# Reading an Interface Through Single Changes: A Minibinder Against an Acyl-CoA Synthetase

The target is an acyl-CoA synthetase from the bacterium Bosea, possibly just one domain of it. Enzymes of this family activate carboxylic acids, such as fatty acids, by joining them to coenzyme A. The binder is a minibinder of 66 residues.

Target sequence: MVRPTADGVQIDLSAPPDLAYLAGHFPEAPIVPGVVQINWAIELAARHLQLVLEAGTQFQVKYRRVFLPGRPVTLTLTNKNGALRFDYADQGDVLSSGSIRLKHGESR

Starting design: SNSEAEEIAQIFLEIGFSKKGIELFKKVLKKLGINVDVEKIKEKYKEYLSKLTFEEFVKLIEEILN

A model of the two together, with the target as the first chain:
Amino acid sequence: MVRPTADGVQIDLSAPPDLAYLAGHFPEAPIVPGVVQINWAIELAARHLQLVLEAGTQFQVKYRRVFLPGRPVTLTLTNKNGALRFDYADQGDVLSSGSIRLKHGESR
Amino acid sequence: SNSEAEEIAQIFLEIGFSKKGIELFKKVLKKLGINVDVEKIKEKYKEYLSKLTFEEFVKLIEEILN
Repeated sequence: MVRPTADGVQIDLSAPPDLAYLAGHFPEAPIVPGVVQINWAIELAARHLQLVLEAGTQFQVKYRRVFLPGRPVTLTLTNKNGALRFDYADQGDVLSSGSIRLKHGESR
Repeated sequence: SNSEAEEIAQIFLEIGFSKKGIELFKKVLKKLGINVDVEKIKEKYKEYLSKLTFEEFVKLIEEILN
């Protein structure tokens, strides 16, 4: 389910269990890797916010709790003040949050 | 930058030598506009596992980014 917000969207999702093969160190303890979380935020921002990142973009992510497959999670995407911000939350508990600075003049 | 090198290092801690993890990481870096030789960072990650501290690994990534 996708819900528009004032500055972006909220997206309900659940990571499929087969993502465990992307975690090179822990095949028996499946987690959603941070690189997957970043990639999904970028792709869903392109799809739902028509937002395309450009060369030289800076990024930062904070990982607070492990993102486990199979749980209902809400992704919040916010496009404000020249940055794409995202967080993933499990019933209000923030799992991770990130910021990706958008380059001037490259999004068309 | 120093913060980007630390983020890159943390991603390698999660994906290790996973072929699909590394391919996804190359795609993500391209989307972020970060032009870096991920295979060179992978070689430094091998050194990290054998003899480097995390801080030394981050510093080597900073050098590759610059």

The site combines two target helices, carrying Y21, V35, V36, N39, I42 and E43, with a strand running through Q58, F59, Q60 and V61. Loops add H25, P33 and T57. Much of this surface is greasy, with polar groups and exposed backbone around it. The binder's first two helices make most of the contacts: L24 and V28 sit against the target's V35 and N39, while E4 and E7 lie along the strand.

Structures and outcomes alike are computed, and no experiment has checked any of them.

## 1. I to F at position 15

Binder residue I15 lies in the first helix, where its backbone hydrogen-bonds with the backbone of the target's G24. The mutation swaps a branched aliphatic side chain for a larger aromatic ring. Good idea or bad idea for predicted binding?

Prediction: Bad idea; modelled binding drops, and the best design so far stays as it was. The model finds no placement of this variant it can trust, so there are no new contacts to read. The ring's extra bulk may be hard to fit here, but that is only an inference.

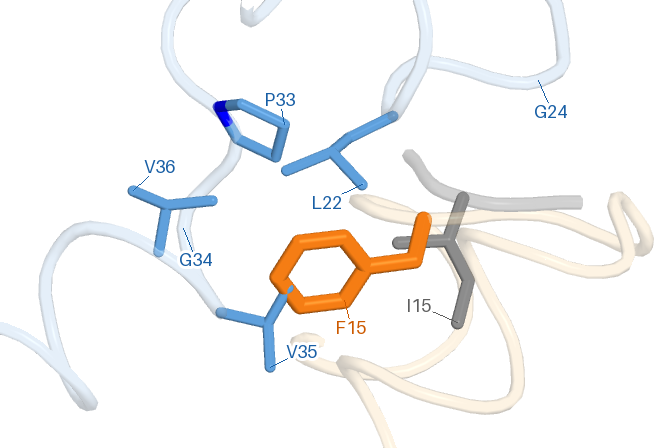
Close-up of I to F at position 15, with the old side chain gray, the new one orange and the target's L22, G24, P33, G34, V35 and V36 blue. Only one of the repeated predictions is pictured each time, with dashes for its possible hydrogen bonds; the description keeps to bonds found in a majority of the models.

## 2. G to P at position 21

G21 is in the binder's second helix and only grazes the target's L22. Proline would make the backbone more rigid. Determine whether predicted binding rises after G to P at position 21.

Prediction: No, it falls, and the mutation is not kept. Again the model gives no dependable pose. Proline lacks the backbone N–H that helices use for hydrogen bonding, so a disturbed helix is a plausible cause.

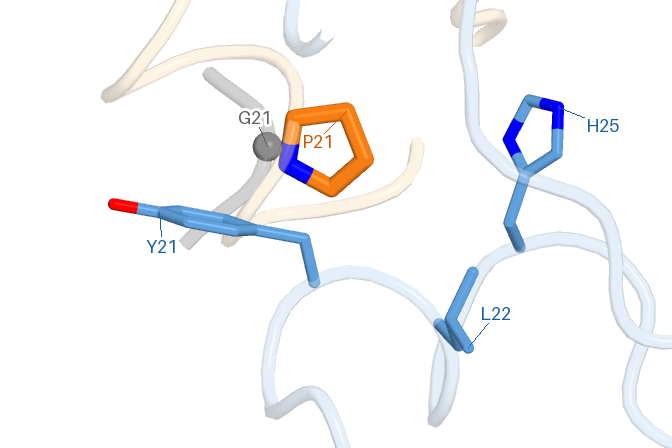
Close-up of G to P at position 21, with the target's Y21, L22 and H25.

## 3. E to N at position 4

Near the start of the first helix, the binder's E4 rests against the target's Q58 and F59. Asparagine is shorter and carries no charge, but stays polar. Is E to N at position 4 harmful or helpful to the predicted complex?

Prediction: Helpful, and by a large margin; this variant becomes the best design so far. The side chain of N4 now hydrogen-bonds to the target's backbone at T57 and F59 while still touching Q58 and F59. E7 loses its packing against V61. A small neutral amide probably suits this exposed backbone better than a charged acid does.

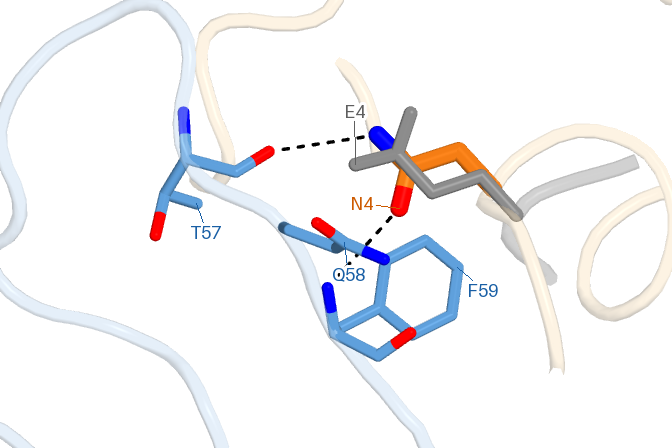
Close-up of E to N at position 4, with the target's T57, Q58 and F59.

## 4. L to K at position 49

L49 belongs to the binder's third helix and has no steady contact with the target. The mutation replaces a greasy side chain with a long, positively charged one. Is this variant predicted to bind the target worse?

Prediction: No, better, so K49 is carried forward. The new lysine has no steady target contact either, so the contacts don't explain the gain. Any benefit may be indirect.

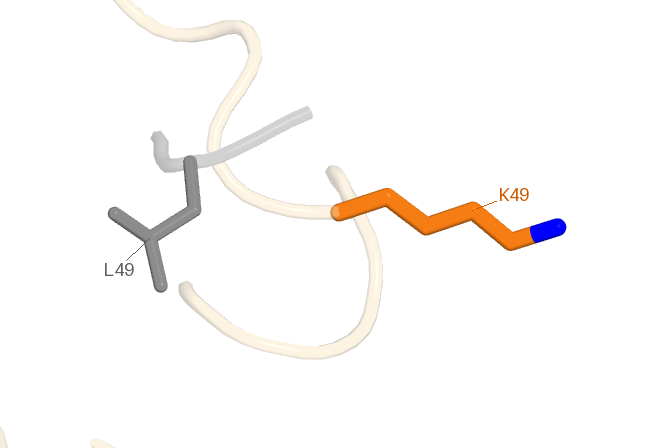
Close-up of L to K at position 49, where no target residue is close enough to be drawn.

## 5. E to D at position 7, Q to K at position 10

Both residues are in the first helix. E7 touches the target's F59 and Q60, and its side chain hydrogen-bonds to the backbone of V61; Q10 has no steady partner. Aspartate keeps the charge of E7 on a shorter side chain, while lysine brings a positive charge to position 10. Should this pair be prioritized when choosing which binders to make?

Prediction: No, deprioritize it; computed binding falls, and neither mutation is kept. D7 keeps every listed contact of E7, and K10 finds no steady one. The contacts don't show the cause, and the pair alone can't say which mutation is responsible.

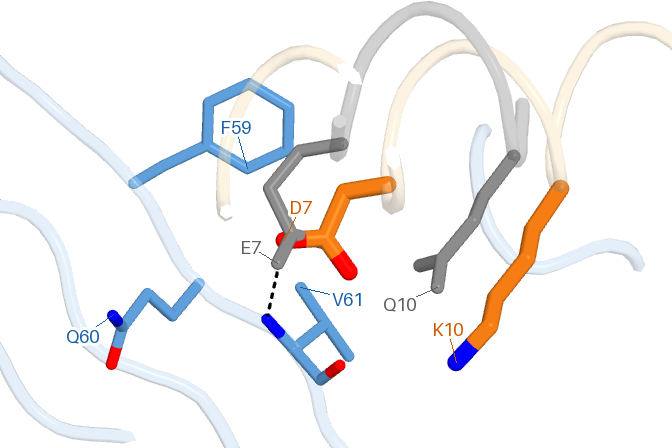
Close-up of E to D at position 7, with the target's F59, Q60 and V61.

## 6. E to D at position 7

Here the shorter acid is tried by itself. The starting point is the same: E7 against the target's F59 and Q60, with its hydrogen bond to the backbone of V61. Is it a good idea or a bad one for predicted binding?

Prediction: Bad idea; modelled binding drops, and E7 stays. The mutation is therefore unfavorable without any help from position 10. The listed contacts are again unchanged, so the penalty may lie in finer details of fit that come with a shorter side chain.

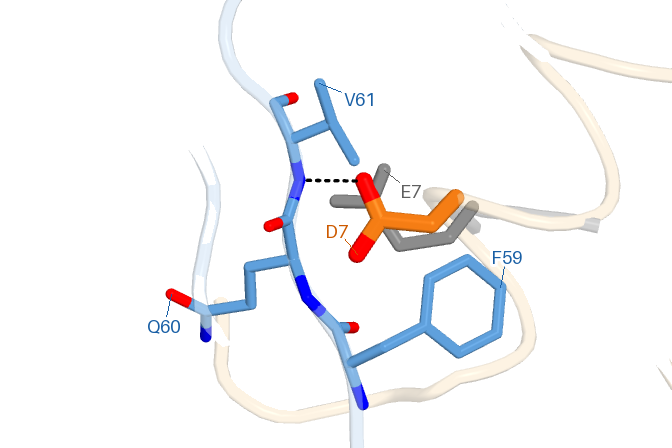
Close-up of E to D at position 7 on its own, with the target's F59, Q60 and V61.

## 7. L to I at position 13, K to E at position 20

L13, in the first helix, has no steady contact with the target. K20, in the second, just brushes the target's Y21. One mutation reshapes a greasy side chain; the other reverses a charge. Determine whether predicted binding rises with both.

Prediction: No, it stays about flat, and the best design so far is unchanged. E20 now rests against Y21, while I13 remains without a steady partner. The extra contact brings no visible gain.

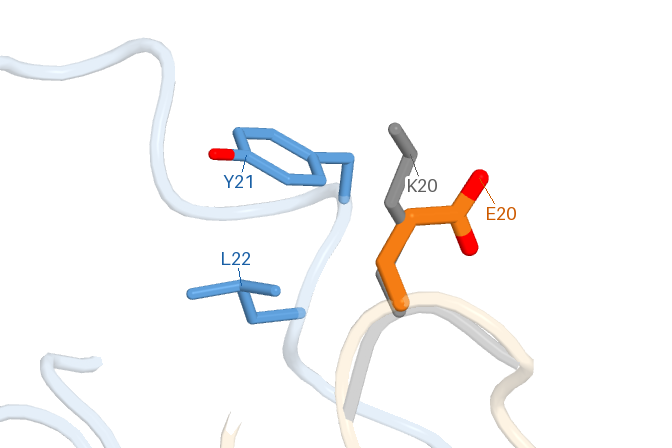
Close-up of K to E at position 20, with the target's Y21 and L22.

## 8. E to L at position 7, G to Y at position 21, K to R at position 31

E7 makes its usual strand contacts, and G21 has no steady one. K31, in the second helix, hydrogen-bonds to the target's N39, lies against I42 and forms a salt bridge with E43. Are these three mutations harmful or helpful to the predicted complex?

Prediction: Harmful, and strongly so; none is kept. L7 touches F59 and V61 but loses the hydrogen bond. Y21 gains contacts with the target's Y21, L22, H25 and P33, yet R31 keeps only I42. Lost polar pairing may outweigh the added contacts, though the three effects can't be separated.

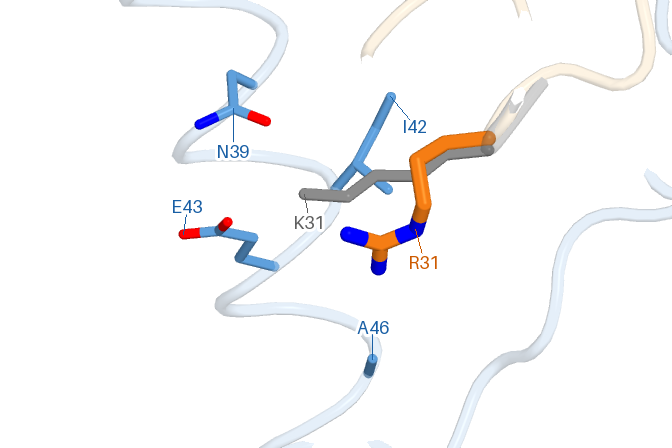
Close-up of K to R at position 31, with the target's N39, I42, E43 and A46.

## 9. E to D at position 7, K to E at position 20

This variant joins the shorter acid at position 7 to the charge reversal at position 20. E7 still holds the strand at F59, Q60 and V61, and K20 still only brushes the target's Y21. Is it predicted to bind worse?

Prediction: Yes, worse, so both mutations are dropped. D7 repeats the contacts of E7, and E20 settles against Y21. Since E to D at position 7 is also unfavorable alone, it may account for the loss here.

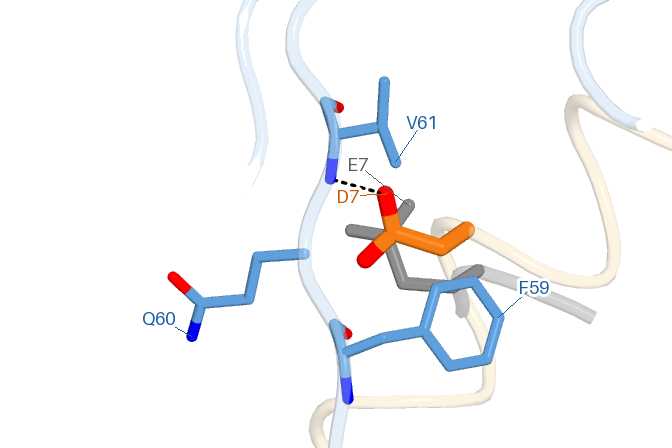
Close-up of E to D at position 7, made alongside K to E at position 20, with the target's F59, Q60 and V61.

## 10. E to D at position 7, L to I at position 13, K to E at position 20

Now all three conservative or edge-of-site changes come together. E7 has its strand contacts, L13 has no steady partner, and K20 grazes the target's Y21. Should this variant be prioritized?

Prediction: No, deprioritize it; expected binding falls, and the best design so far stands. The contacts are those already seen: D7 on the strand, E20 on Y21, nothing steady from I13. Without the position 7 mutation, the other two come out about neutral, which again points to D7.

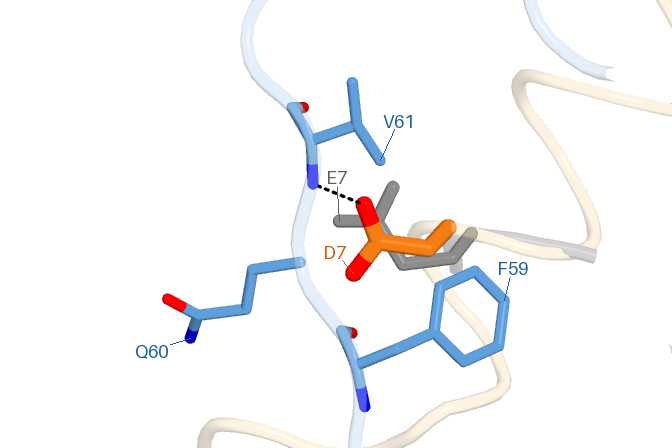
Close-up of E to D at position 7, made alongside mutations at positions 13 and 20, with the target's F59, Q60 and V61.

## 11. K to F at position 31

K31 combines a hydrogen bond to the target's N39, packing on I42 and a salt bridge with E43. Phenylalanine offers a greasy ring and no charge. Good idea or bad idea for predicted binding?

Prediction: Bad idea; modelled binding drops, and K31 stays. F31 still packs against I42 but has lost both polar partners. The binder's K27 picks up a salt bridge with E43, and I11 reaches I38, without rescuing the variant. An uncharged ring next to an acidic residue is a likely reason.

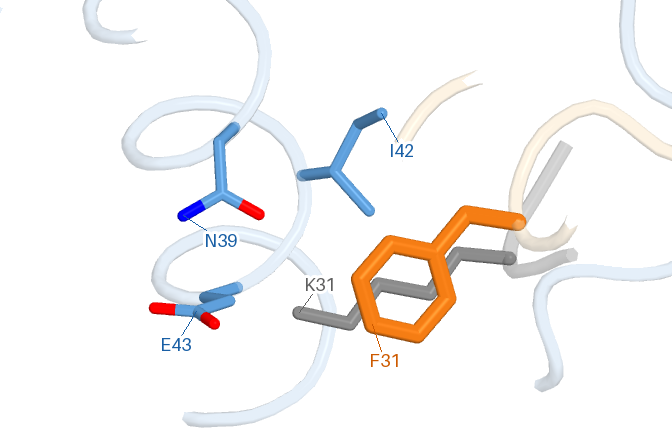
Close-up of K to F at position 31, with the target's N39, I42 and E43.

## 12. I to N at position 34

I34 sits in the loop after the second helix, its greasy side chain against the target's F59. Asparagine is polar. Determine whether predicted binding rises after this mutation.

Prediction: No, it falls a long way, and I34 is kept. N34 hydrogen-bonds to the backbone of T57 but no longer packs on F59. V28 and L29 gain contacts with I38 and F59, while E7 loses its hydrogen bond to V61. A polar side chain is probably a poor replacement for a greasy one beside an aromatic ring.

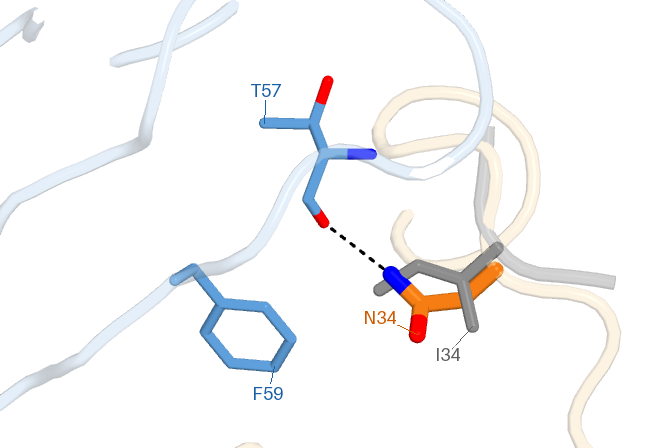
Close-up of I to N at position 34, with the target's T57 and F59.

## 13. Q to K at position 10, K to E at position 20, L to M at position 29

Q10 and L29 have no steady target contact, and K20 only grazes Y21. The mutations add a positive charge in the first helix, reverse one in the second, and exchange leucine for the more flexible methionine. Are they harmful or helpful to the predicted complex?

Prediction: Helpful; all three are carried into a new best design so far. M29 now packs on the target's F59, K10 brushes V61, and K27 forms a salt bridge with E43. E20 has no steady contact, and F25 loses V35. M29's greasy contact may contribute, but the gain belongs to the group.

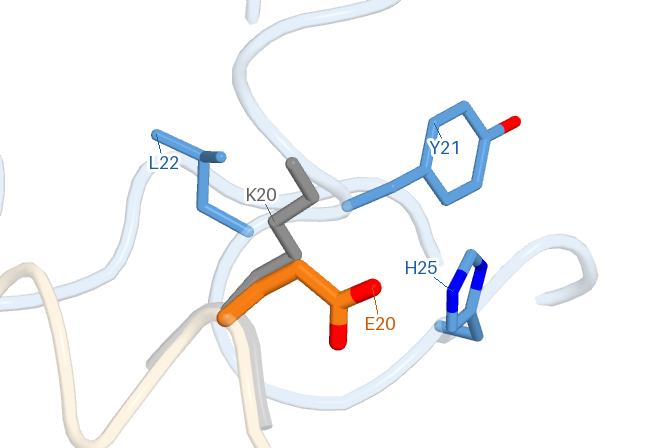
Close-up of K to E at position 20, with the target's Y21, L22 and H25.

## 14. I to T at position 8, M to E at position 29, K to N at position 31

I8 grazes the target's F59, M29 packs on it, and K31 holds N39, I42 and E43. All three mutations change the polarity or charge of the side chain. Is this variant predicted to bind the target worse?

Prediction: Yes, far worse, and none is kept. T8 still grazes F59, E29 has no steady contact, and N31 keeps only I42. I34 also leaves F59, and K27 loses E43, although E14 gains a hydrogen bond to the backbone of V35. Less greasy contact and less charge pairing fit the result, with no way to divide the blame.

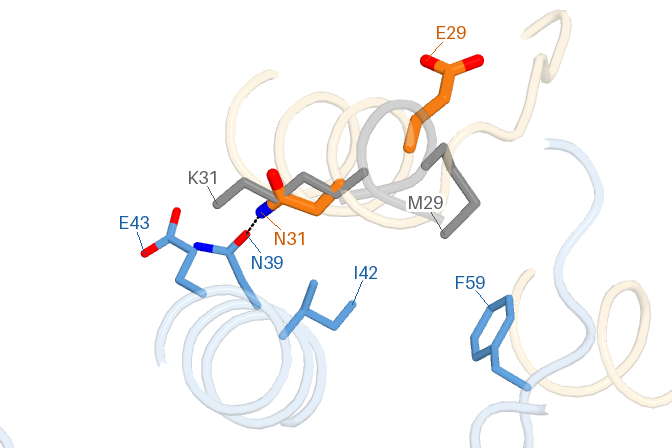
Close-up of K to N at position 31 and M to E at position 29, with the target's N39, I42, E43 and F59.

## 15. F to L at position 17, K to I at position 27

F17, in the loop between the first two helices, has no steady contact. K27 forms a salt bridge with the target's E43, which isoleucine cannot do. Should this variant be prioritized?

Prediction: Yes, prioritize it; computed binding rises, and both mutations are carried forward. L17 still touches nothing steadily, and I27 merely grazes N39. The contacts don't explain a gain that comes with a lost salt bridge, and the two mutations can't be judged separately.

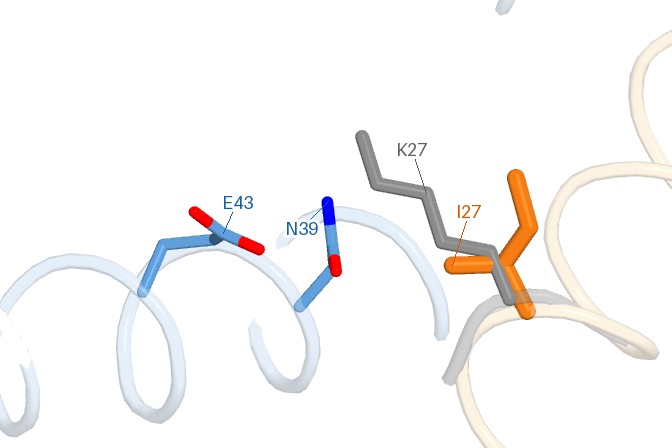
Close-up of K to I at position 27, with the target's N39 and E43.

## 16. E to Q at position 14

E14 packs on the target's P33, and its side chain hydrogen-bonds to the backbone of G34; its own backbone also bonds to H25. Glutamine is similar in size but uncharged. Good idea or bad idea for predicted binding?

Prediction: Neither, really; modelled binding holds about steady, and E14 stays. Q14 keeps the hydrogen bond to G34, while the P33 and H25 contacts disappear and L24 loses Y21. The retained bond may matter more here than the charge.

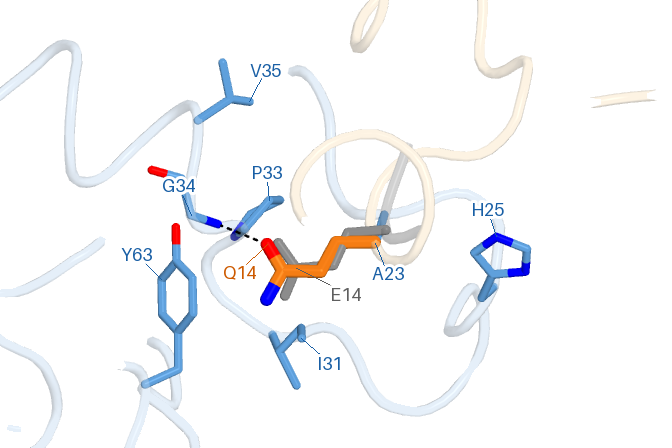
Close-up of E to Q at position 14, with the target's A23, H25, I31, P33, G34, V35 and Y63.

## 17. V to I at position 28

V28, in the second helix, packs on the target's V35 and N39. Isoleucine is just as greasy and slightly larger. Determine whether predicted binding rises after this mutation.

Prediction: No, it falls, and V28 is kept. I28 adds I38 to its contacts, and E14 and I15 both gain contacts with V35. Yet K10 loses a hydrogen bond to the backbone of V61, and E20 leaves Y21. The added bulk may cost more elsewhere than it gains locally.

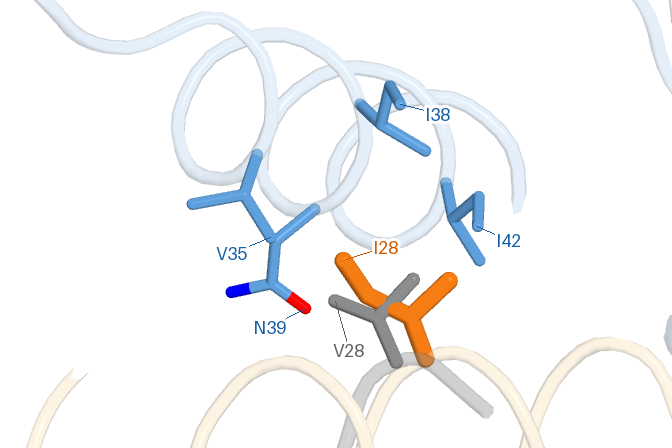
Close-up of V to I at position 28, with the target's V35, I38, N39 and I42.

## The best design overall

The overall best is the variant with L17 and I27, which also carries N4, K10, E20, M29 and K49. It is predicted to bind far better than the starting design, with a confidently modelled interface.

Final design: SNSNAEEIAKIFLEIGLSKEGIELFKIVMKKLGINVDVEKIKEKYKEYKSKLTFEEFVKLIEEILN

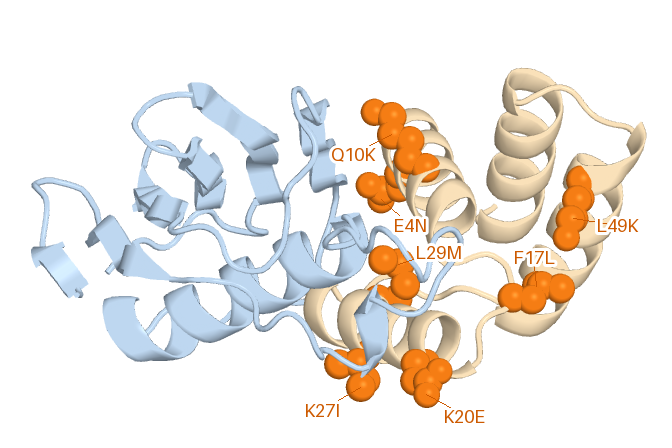
The whole final complex, with the target pale blue, the binder pale orange and the side chains that differ from the start shown as orange spheres.

## What this target wants from a binder

Along the target's strand, the predictions favor a small, neutral polar side chain at position 4, where asparagine reaches the backbone of T57 and F59. They favor glutamate at position 7: aspartate is worse even alone, and leucine appears only in a much weaker group. Lysine at position 10 can reach the V61 backbone, but its value was never isolated.

Around F59, greasy side chains look best. Isoleucine at position 34 clearly outperforms asparagine. Methionine at position 29 arrives with a favorable group and glutamate with a poor one, so that preference is more tentative. Against V35 and N39, valine at position 28 is preferred to the larger isoleucine. L24 and L32 also fill greasy parts of the final interface, though no replacement was tried at either.

At position 31, lysine serves N39, I42 and E43 together. Phenylalanine is worse by itself, and arginine and asparagine both appear in much weaker groups. Position 14 needs a side chain that can hydrogen-bond to the G34 backbone, and glutamate and glutamine do about equally well.

The predictions advise against phenylalanine at position 15 and proline at position 21. They also caution against counting contacts: several variants gain some and still fall, while lysine at position 49 helps without touching the target.